Scientist: What is the starting design, and how does it sit? Here are the sequences.

Target, a nodulation protein from Phyllobacterium: MSQEPGIVRRLLTSARTLAATSRQEQQTLLREAAKQIEAYQSLLALYGSAAYEIDEDICGRLTDYADRIDFSYLDETRLVMLEAAAVIRRLRLLLGITPESSKP

Starting nanobody: QVQLVESGGGSVQPGESLRLSCQASGRPFILILAAWYRQAPGKQRELVARISVTGRTHYGDSAWGRFTISRDNTRNTVYLQMTSLNVEDTAVYYCNGEIVDEDGDLTIDDYWGRGTQVTVSS

The two are predicted to dock like this:
């Protein structure tokens, strides 16, 4: 229960230092991101389709990418992690959720 | 800091086409999500289209089948190709970017252009 950085911060940090991040760690982060996105999309669905502004297939894409992490290039993985972070951030804004702490 | 500057707006007749451009410039950055929004007088701003850094697109209801979003990462430019324009498309079109600074703090921030007017009349 110690204070740890949220998923967006972890994705951004990992993307910047990706060569130092293990494939298992990359995979874990992408799967965590997919779960978080799925949860937010389910919440948006409860409040109407007009609230959807994000590609609805992204959870599938992230999961599939994580399953094939060993066959991916680091440059591509970096972009996928950045995309996941931005999508989570956007979904939080659409849901009216307070951003993660702005201070590291 | 990053600036987004829209261009390509103007006045056209119904049925004509326009191509909007949004140029992003500034310190080294990655434009993770780029979007076009529009706002007609008296209405709320609405999403027209969005494109991710990996090339995935999403279109709002108003754009379906008539508009195409694209990006050129070597020029840091985002485009909106609009075809079959009608009077309901009259609005100010805004470029939006979710951007991370490559060399700065690890934060994603929203940037907005000042908008470009599109007028369809006849």
């Amino acid at each position: 229960m110690s204070q740890e950085p949220g998923i967006v911060r972890r994705l951004l940090t990992s993307a910047r230092t990706l060569a130092a991040t293990s494939r298992q760690e990359q995979q874990t982060l992408l799967r965590e991101a997919a779960k978080q996105i799925e949860a937010y999309q389910s919440l948006l669905a409860l409040y109407g389709s007009a609230a959807y502004e994000i590609d609805e297939d992204i959870c599938g894409r992230l999961t599939d990418y994580a399953d094939r992490i060993d066959f991916s290039y680091l440059d591509e993985t970096r972009l996928v992690m950045l995309e996941a972070a931005a999508v989570i951030r956007r979904l939080r804004l659409l849901l009216g959720i307070t951003p993660e702490s702005s201070k590291p | 800091q990053v600036q987004l500057v829209e261009s390509g707006g103007g006045s056209v007749q119904p049925g004509e086409s326009l191509r909007l451009s949004c140029q992003a410039s500034g310190r080294p950055f990655i434009l993770i999500l780029a979007a076009w929004y529009r706002q007609a007088p008296g209405k709320q701003r609405e999403l027209v289209a969005r494109i991710s850094v990996t090339g995935r697109t999403h279109y709002g209801d108003s754009a379906w089948g008539r508009f195409t979003i694209s990006r050129d990462n070597t020029r840091n430019t985002v485009y909106l190709q609009m075809t079959s324009l009608n009077v309901e498309d009259t609005a100010v079109y805004y470029c939006n970017g979710e951007i991370v600074d490559e060399d700065g703090d690890l934060t994603i921030d929203d940037y907005w252009g000042r908008g470009t007017q599109v007028t369809v009349s006849s």

Colleague: Numbering runs sequentially along each chain. The nanobody's CDR1 rests against target Leu82 and Ala86. CDR2 hydrogen-bonds to target Glu83 and reaches the acidic loop around Glu53. CDR3 lies across target Leu12 and Arg16, with salt bridges to Arg78, Arg89 and Arg90. All structures here are predicted, and the outcomes are computed from their interfaces, not measured.

Scientist: Would L33F/S52R/D101V be a step backward?

Colleague: Yes, predicted binding worsens sharply. In the parent, our best design so far, binder Leu33 touches target Ala86, Ser52 bonds to target Glu83, and Asp101's backbone bonds to target Arg16. The variant cannot be placed reliably, so the cause is unclear.

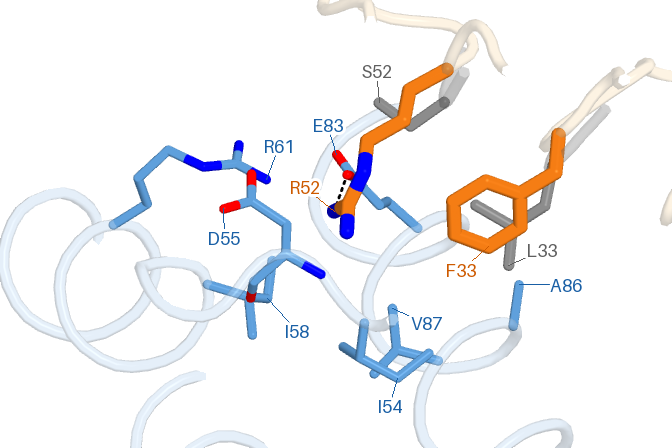
S52R and L33F near target Glu83, Ala86 and Val87, with old side chains gray, new ones orange and target residues blue. Throughout, dashed lines are the polar contacts of just the one model drawn; the text goes by what most predictions agree on, which may be fewer bonds.

Scientist: How does S52L alone change predicted affinity?

Colleague: It falls. Leucine reaches target Val87 but loses serine's hydrogen bond to target Glu83. A bulky, greasy group probably fits poorly beside that carboxylate.

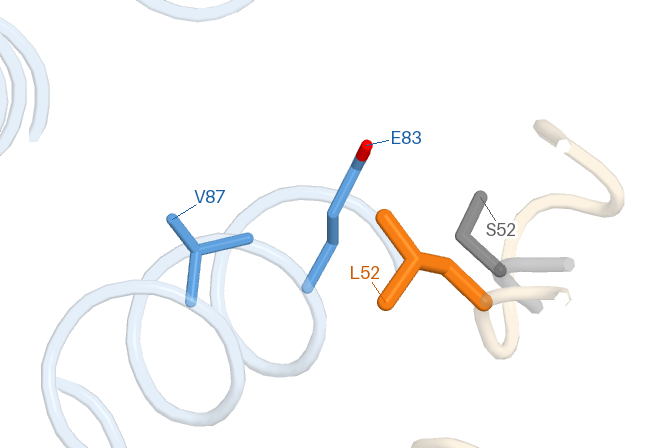
S52L beside target Glu83 and Val87.

Scientist: How should L33V/H58Y/E102D rank against the parent?

Colleague: Level, as predicted. Binder Tyr58 adds a hydrogen bond to target Tyr52's backbone, while the shorter Val33 only grazes target Ala86 and Asp102 loses the bridge to target Arg78. Gains and losses may cancel.

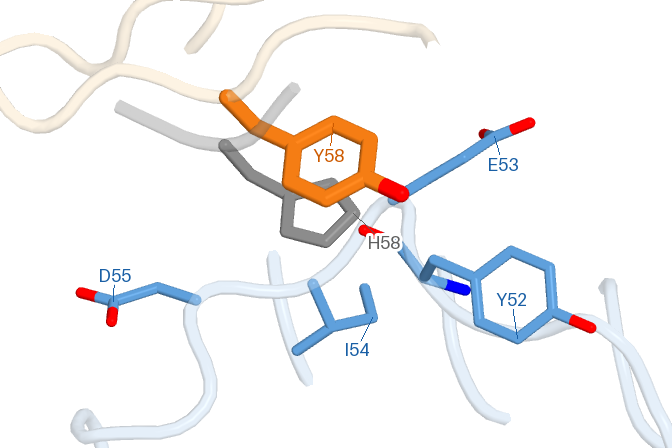
H58Y beside target Tyr52 and Glu53.

Scientist: Does I108L leave binding intact?

Colleague: No, it impairs predicted binding. This CDR3 residue stays against target Ala85, Ala86 and Arg89 but leaves Leu12, and its backbone bond moves from target Arg89 to Ser102. Binder Ile30 and Thr54 also lose packing, suggesting a shifted fit.

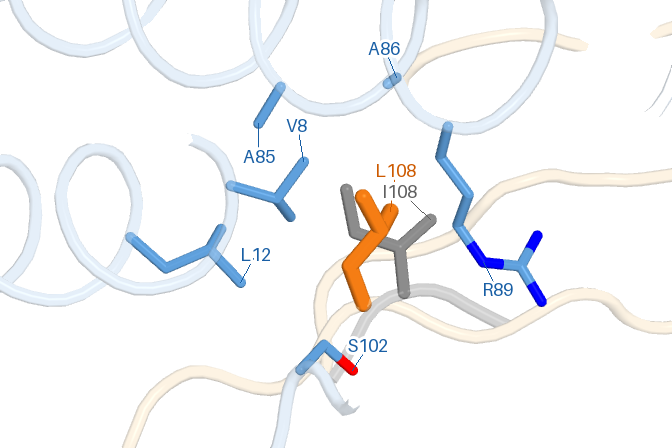
I108L among target Leu12, Ala85, Ala86 and Arg89.

Scientist: Would D110E set the binder back?

Colleague: No, the prediction is more like standing still. Aspartate bridges target Arg89 and Arg90, and the longer glutamate keeps only Arg90, which apparently suffices.

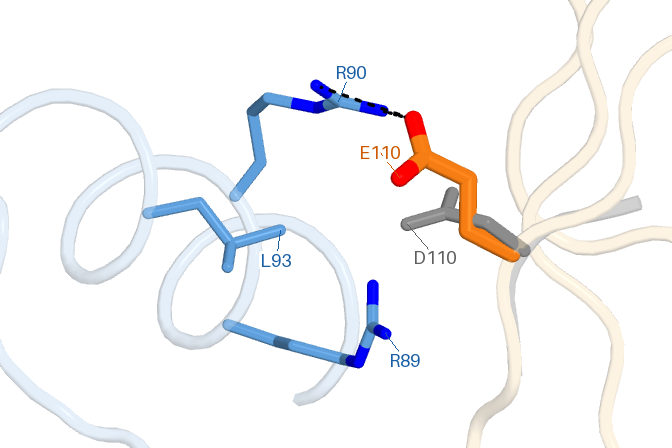
D110E near target Arg89 and Arg90.

Scientist: Describe the effect of R50Y/E102D/I108L.

Colleague: Predicted affinity falls. Binder Arg50's salt bridge and hydrogen bond to target Glu53 give way to tyrosine resting against Asp55. Binder Asp102 loses the bridge to target Arg78, and Leu108 again shifts its backbone bond. Any of these could contribute.

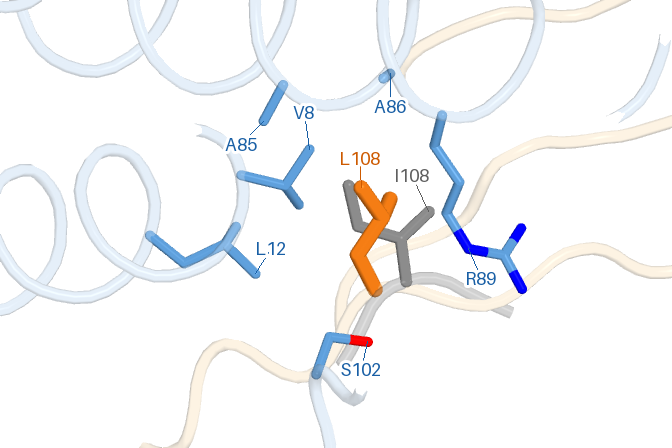
I108L near target Leu12, Arg89 and Ser102.

Scientist: Where does H58V rank?

Colleague: Above the parent in predicted binding, so it is carried forward. In CDR2, histidine lay against target Glu53, whereas valine also meets Ile54 and Asp55. A compact, branched side chain seems to nestle better against this loop.

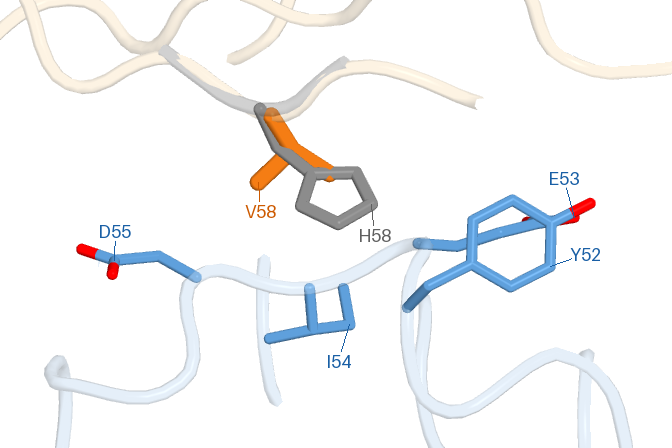
H58V against target Glu53, Ile54 and Asp55.

Scientist: Does binding survive S52D/I108R/D109E?

Colleague: No, it is predicted to suffer badly, and no dependable pose emerges. Binder Asp52 would face target Glu83, and Arg108 would replace a hydrophobic contact beside target Arg89, so repulsion is plausible at both. Binder Asp109 had only brushed target Arg89.

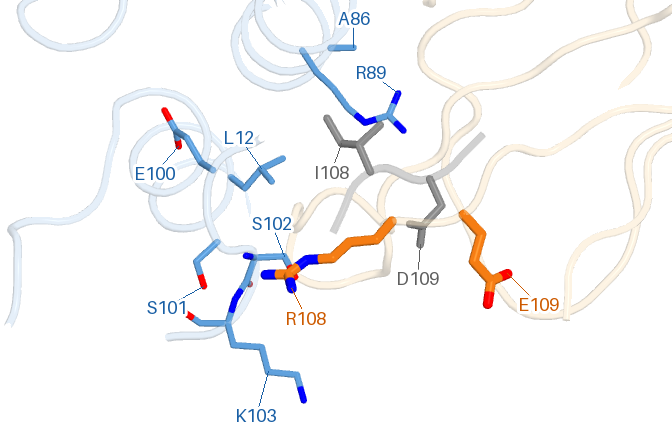
I108R and D109E, laid onto the parent's pose, near target Leu12, Ala86 and Arg89.

Scientist: Would G104W be a step backward?

Colleague: No, predicted binding hardly moves. Tryptophan keeps glycine's backbone bond to target Arg16 and adds contact with Ala15, Arg78 and Leu82. Binder Leu106 loses its backbone bond to target Arg9, perhaps offsetting that. The parent stays.

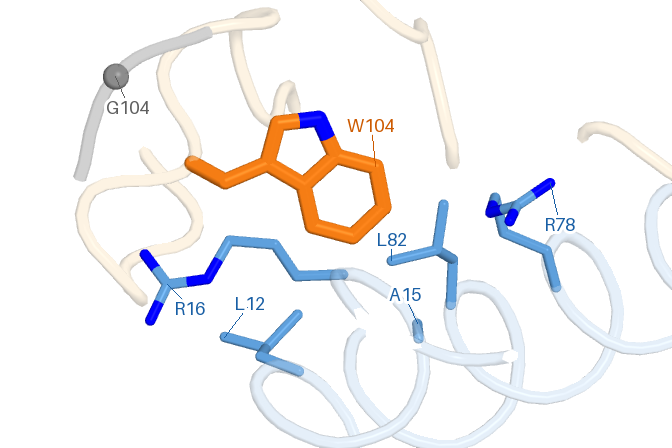
G104W near target Ala15, Arg16, Arg78 and Leu82, with the old binder laid onto the new pose.

Scientist: What happens to affinity with R56Y/G104Q/I108W?

Colleague: Predicted affinity falls steeply. Binder Tyr56 still meets target Arg61, without arginine's like charge, but Gln104 and Trp108 lose the backbone bonds to target Arg16 and Arg89. Bulk at binder position 108 may displace CDR3, though this round cannot isolate that.

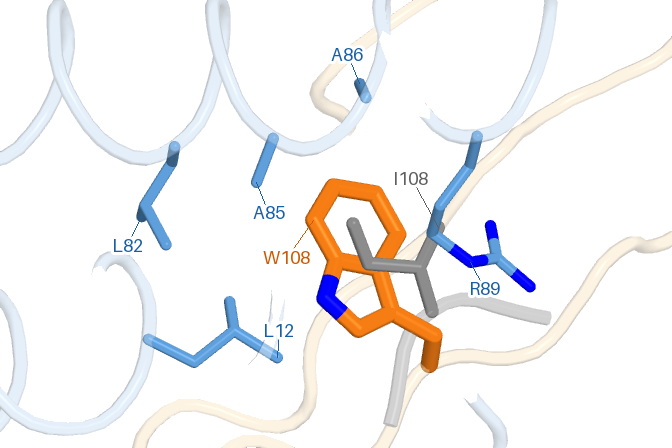
I108W among target Leu12, Ala85, Ala86 and Arg89.

Scientist: How should R56H/L106W/I108L be ranked?

Colleague: Above the parent by prediction, and all three swaps are kept. Binder His56 hydrogen-bonds to target Arg61, replacing an encounter between positive charges. Trp106 trades leucine's contacts with target Arg9, Leu12 and Thr13 for Ala15, Arg78 and Leu82, while staying against Arg16. Binder Leu108 keeps isoleucine's hydrophobic partners. I108L alone was unfavorable, so the gain probably comes from the other swaps or the combination.

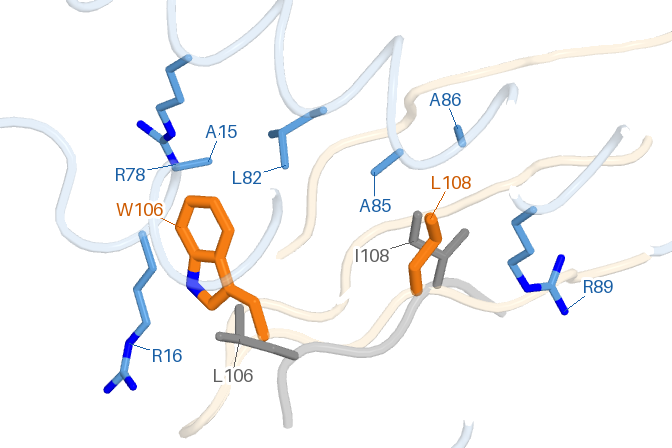
L106W and I108L near target Ala15, Arg16, Leu82 and Arg89.

Scientist: Does G55L leave binding intact?

Colleague: Yes, essentially untouched in the prediction. Neither glycine nor leucine at this CDR2 position makes lasting contact with the target.

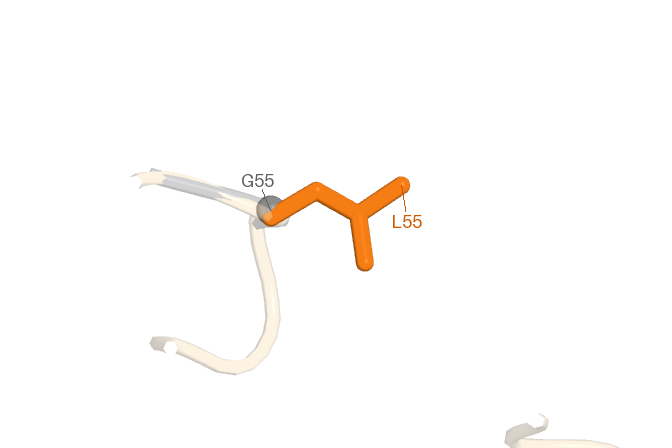
G55L, with no target residue close enough to draw.

Scientist: Would S52A/E98F/D105N lose ground?

Colleague: No, predicted binding stands about still. Binder Ala52 touches target Glu83 without the hydrogen bond, and Asn105 loses the bridge to target Arg16. Phe98 gives up bridges to target Arg89 and Arg90 but lies against both and Leu93, so nonpolar contact may compensate.

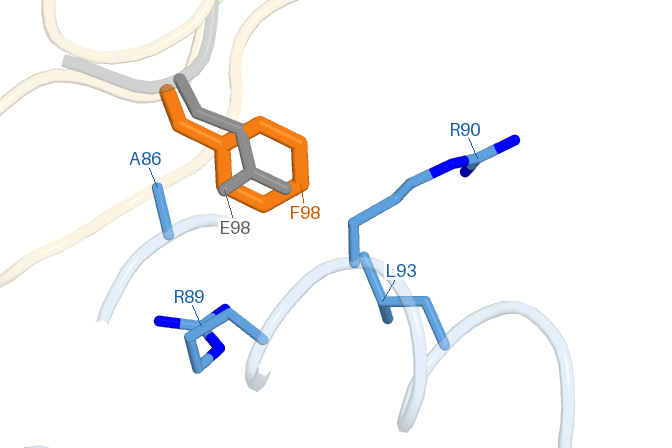
E98F against target Ala86, Arg89, Arg90 and Leu93.

Scientist: Describe the change from L108P.

Colleague: Predicted affinity drops. Proline gains a backbone bond to target Arg89 but loses Ala85 and Ala86. Its short ring probably leaves that hydrophobic patch underfilled.

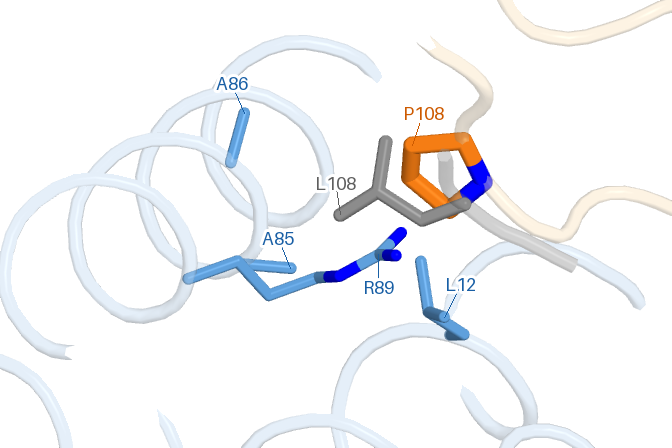
L108P near target Leu12, Ala85, Ala86 and Arg89.

Scientist: Where does I30L/S52D/T54D rank?

Colleague: Far below the parent in the prediction, with no trustworthy pose. Binder Ser52 and Thr54 both hydrogen-bonded to target Glu83, and aspartates there would likely repel it. Binder Ile30 had only skimmed target Leu82, but the swaps cannot be separated.

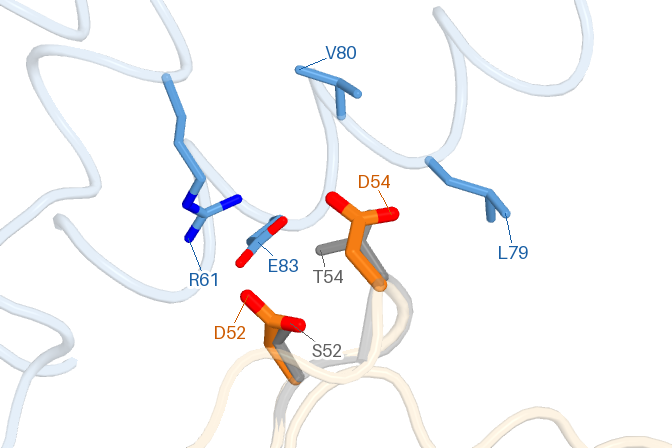
T54D and S52D, laid onto the parent's pose, near target Leu79 and Glu83.

Scientist: Does E102Q/L108E/D110Y preserve binding?

Colleague: No, predicted binding weakens. Binder Glu108 bonds to target Ser102 but abandons Leu12, Ala85 and Ala86. Tyr110 trades the bridges to target Arg89 and Arg90 for contact with Arg90 and Leu93. Binder position 102 has no stable partner either way, so the other swaps are likelier causes.

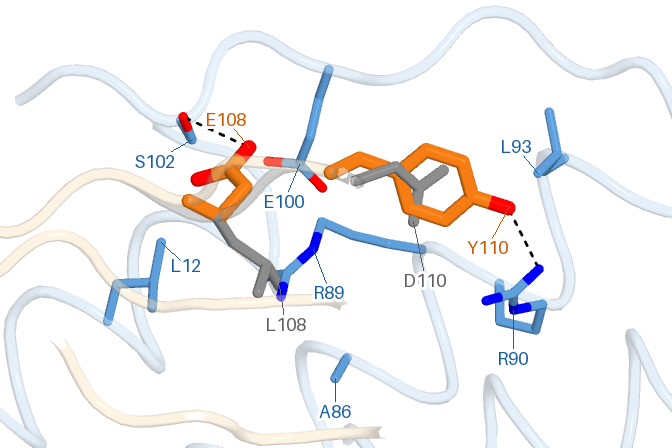
L108E and D110Y near target Leu12, Arg89, Arg90 and Leu93.

Scientist: Would I30H/V58E/L108F be a step backward?

Colleague: Yes, predicted binding worsens greatly. Binder His30 leans more closely on target Leu82, and Phe108 keeps leucine's partners. Glu58 bridges to target Arg90 and bonds to Asp55's backbone, but sits near Asp55's negative charge and loses Glu53 and Ile54. That mismatch or phenylalanine's bulk could be responsible.

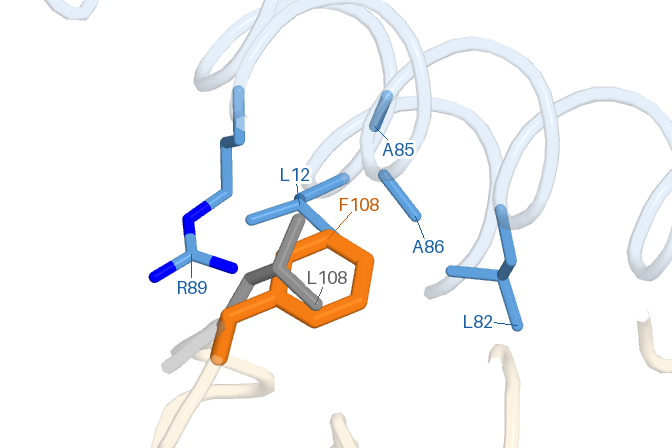
L108F among target Leu12, Ala85, Ala86 and Arg89.

Scientist: Which design comes out best overall?

Colleague: The one carrying R56H/H58V/L106W/I108L, which has a confidently modelled interface and is predicted to bind better than the start.

Final nanobody: QVQLVESGGGSVQPGESLRLSCQASGRPFILILAAWYRQAPGKQRELVARISVTGHTVYGDSAWGRFTISRDNTRNTVYLQMTSLNVEDTAVYYCNGEIVDEDGDWTLDDYWGRGTQVTVSS

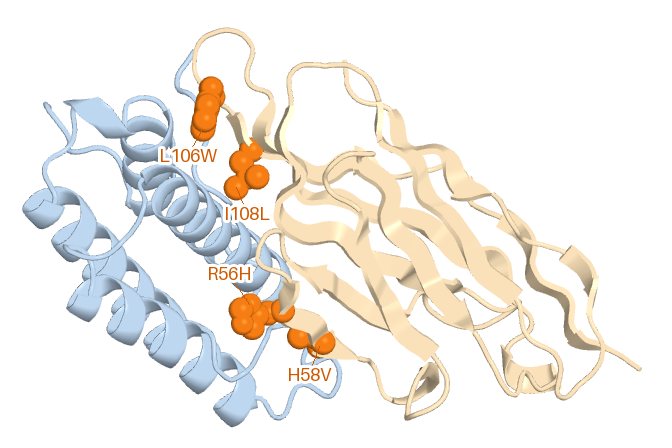
The final complex, with the target pale blue, the binder pale orange and the changed side chains as orange spheres.

Scientist: So what does this target want from a binder?

Colleague: The predictions favor a medium-sized aliphatic side chain at binder position 108, covering target Leu12, Ala85 and Ala86, with leucine or isoleucine depending on context. The best design also lays Trp106 across target Ala15, Arg16, Arg78 and Leu82, and pairs His56 with target Arg61, though neither swap appears alone. The clearest single gain is compact valine at binder position 58, against the target's Glu53 loop.

Facing target Glu83, they favor small, uncharged residues such as binder Ser52 and Thr54. Binder Glu98 and Asp110 complement target Arg89 and Arg90, although some of those bridges appear replaceable.

They argue against acids facing target Glu83 or Asp55, bulk at binder position 52, and proline, charges or aromatic rings at 108. Much of that evidence comes from combined swaps, so those warnings remain inferences.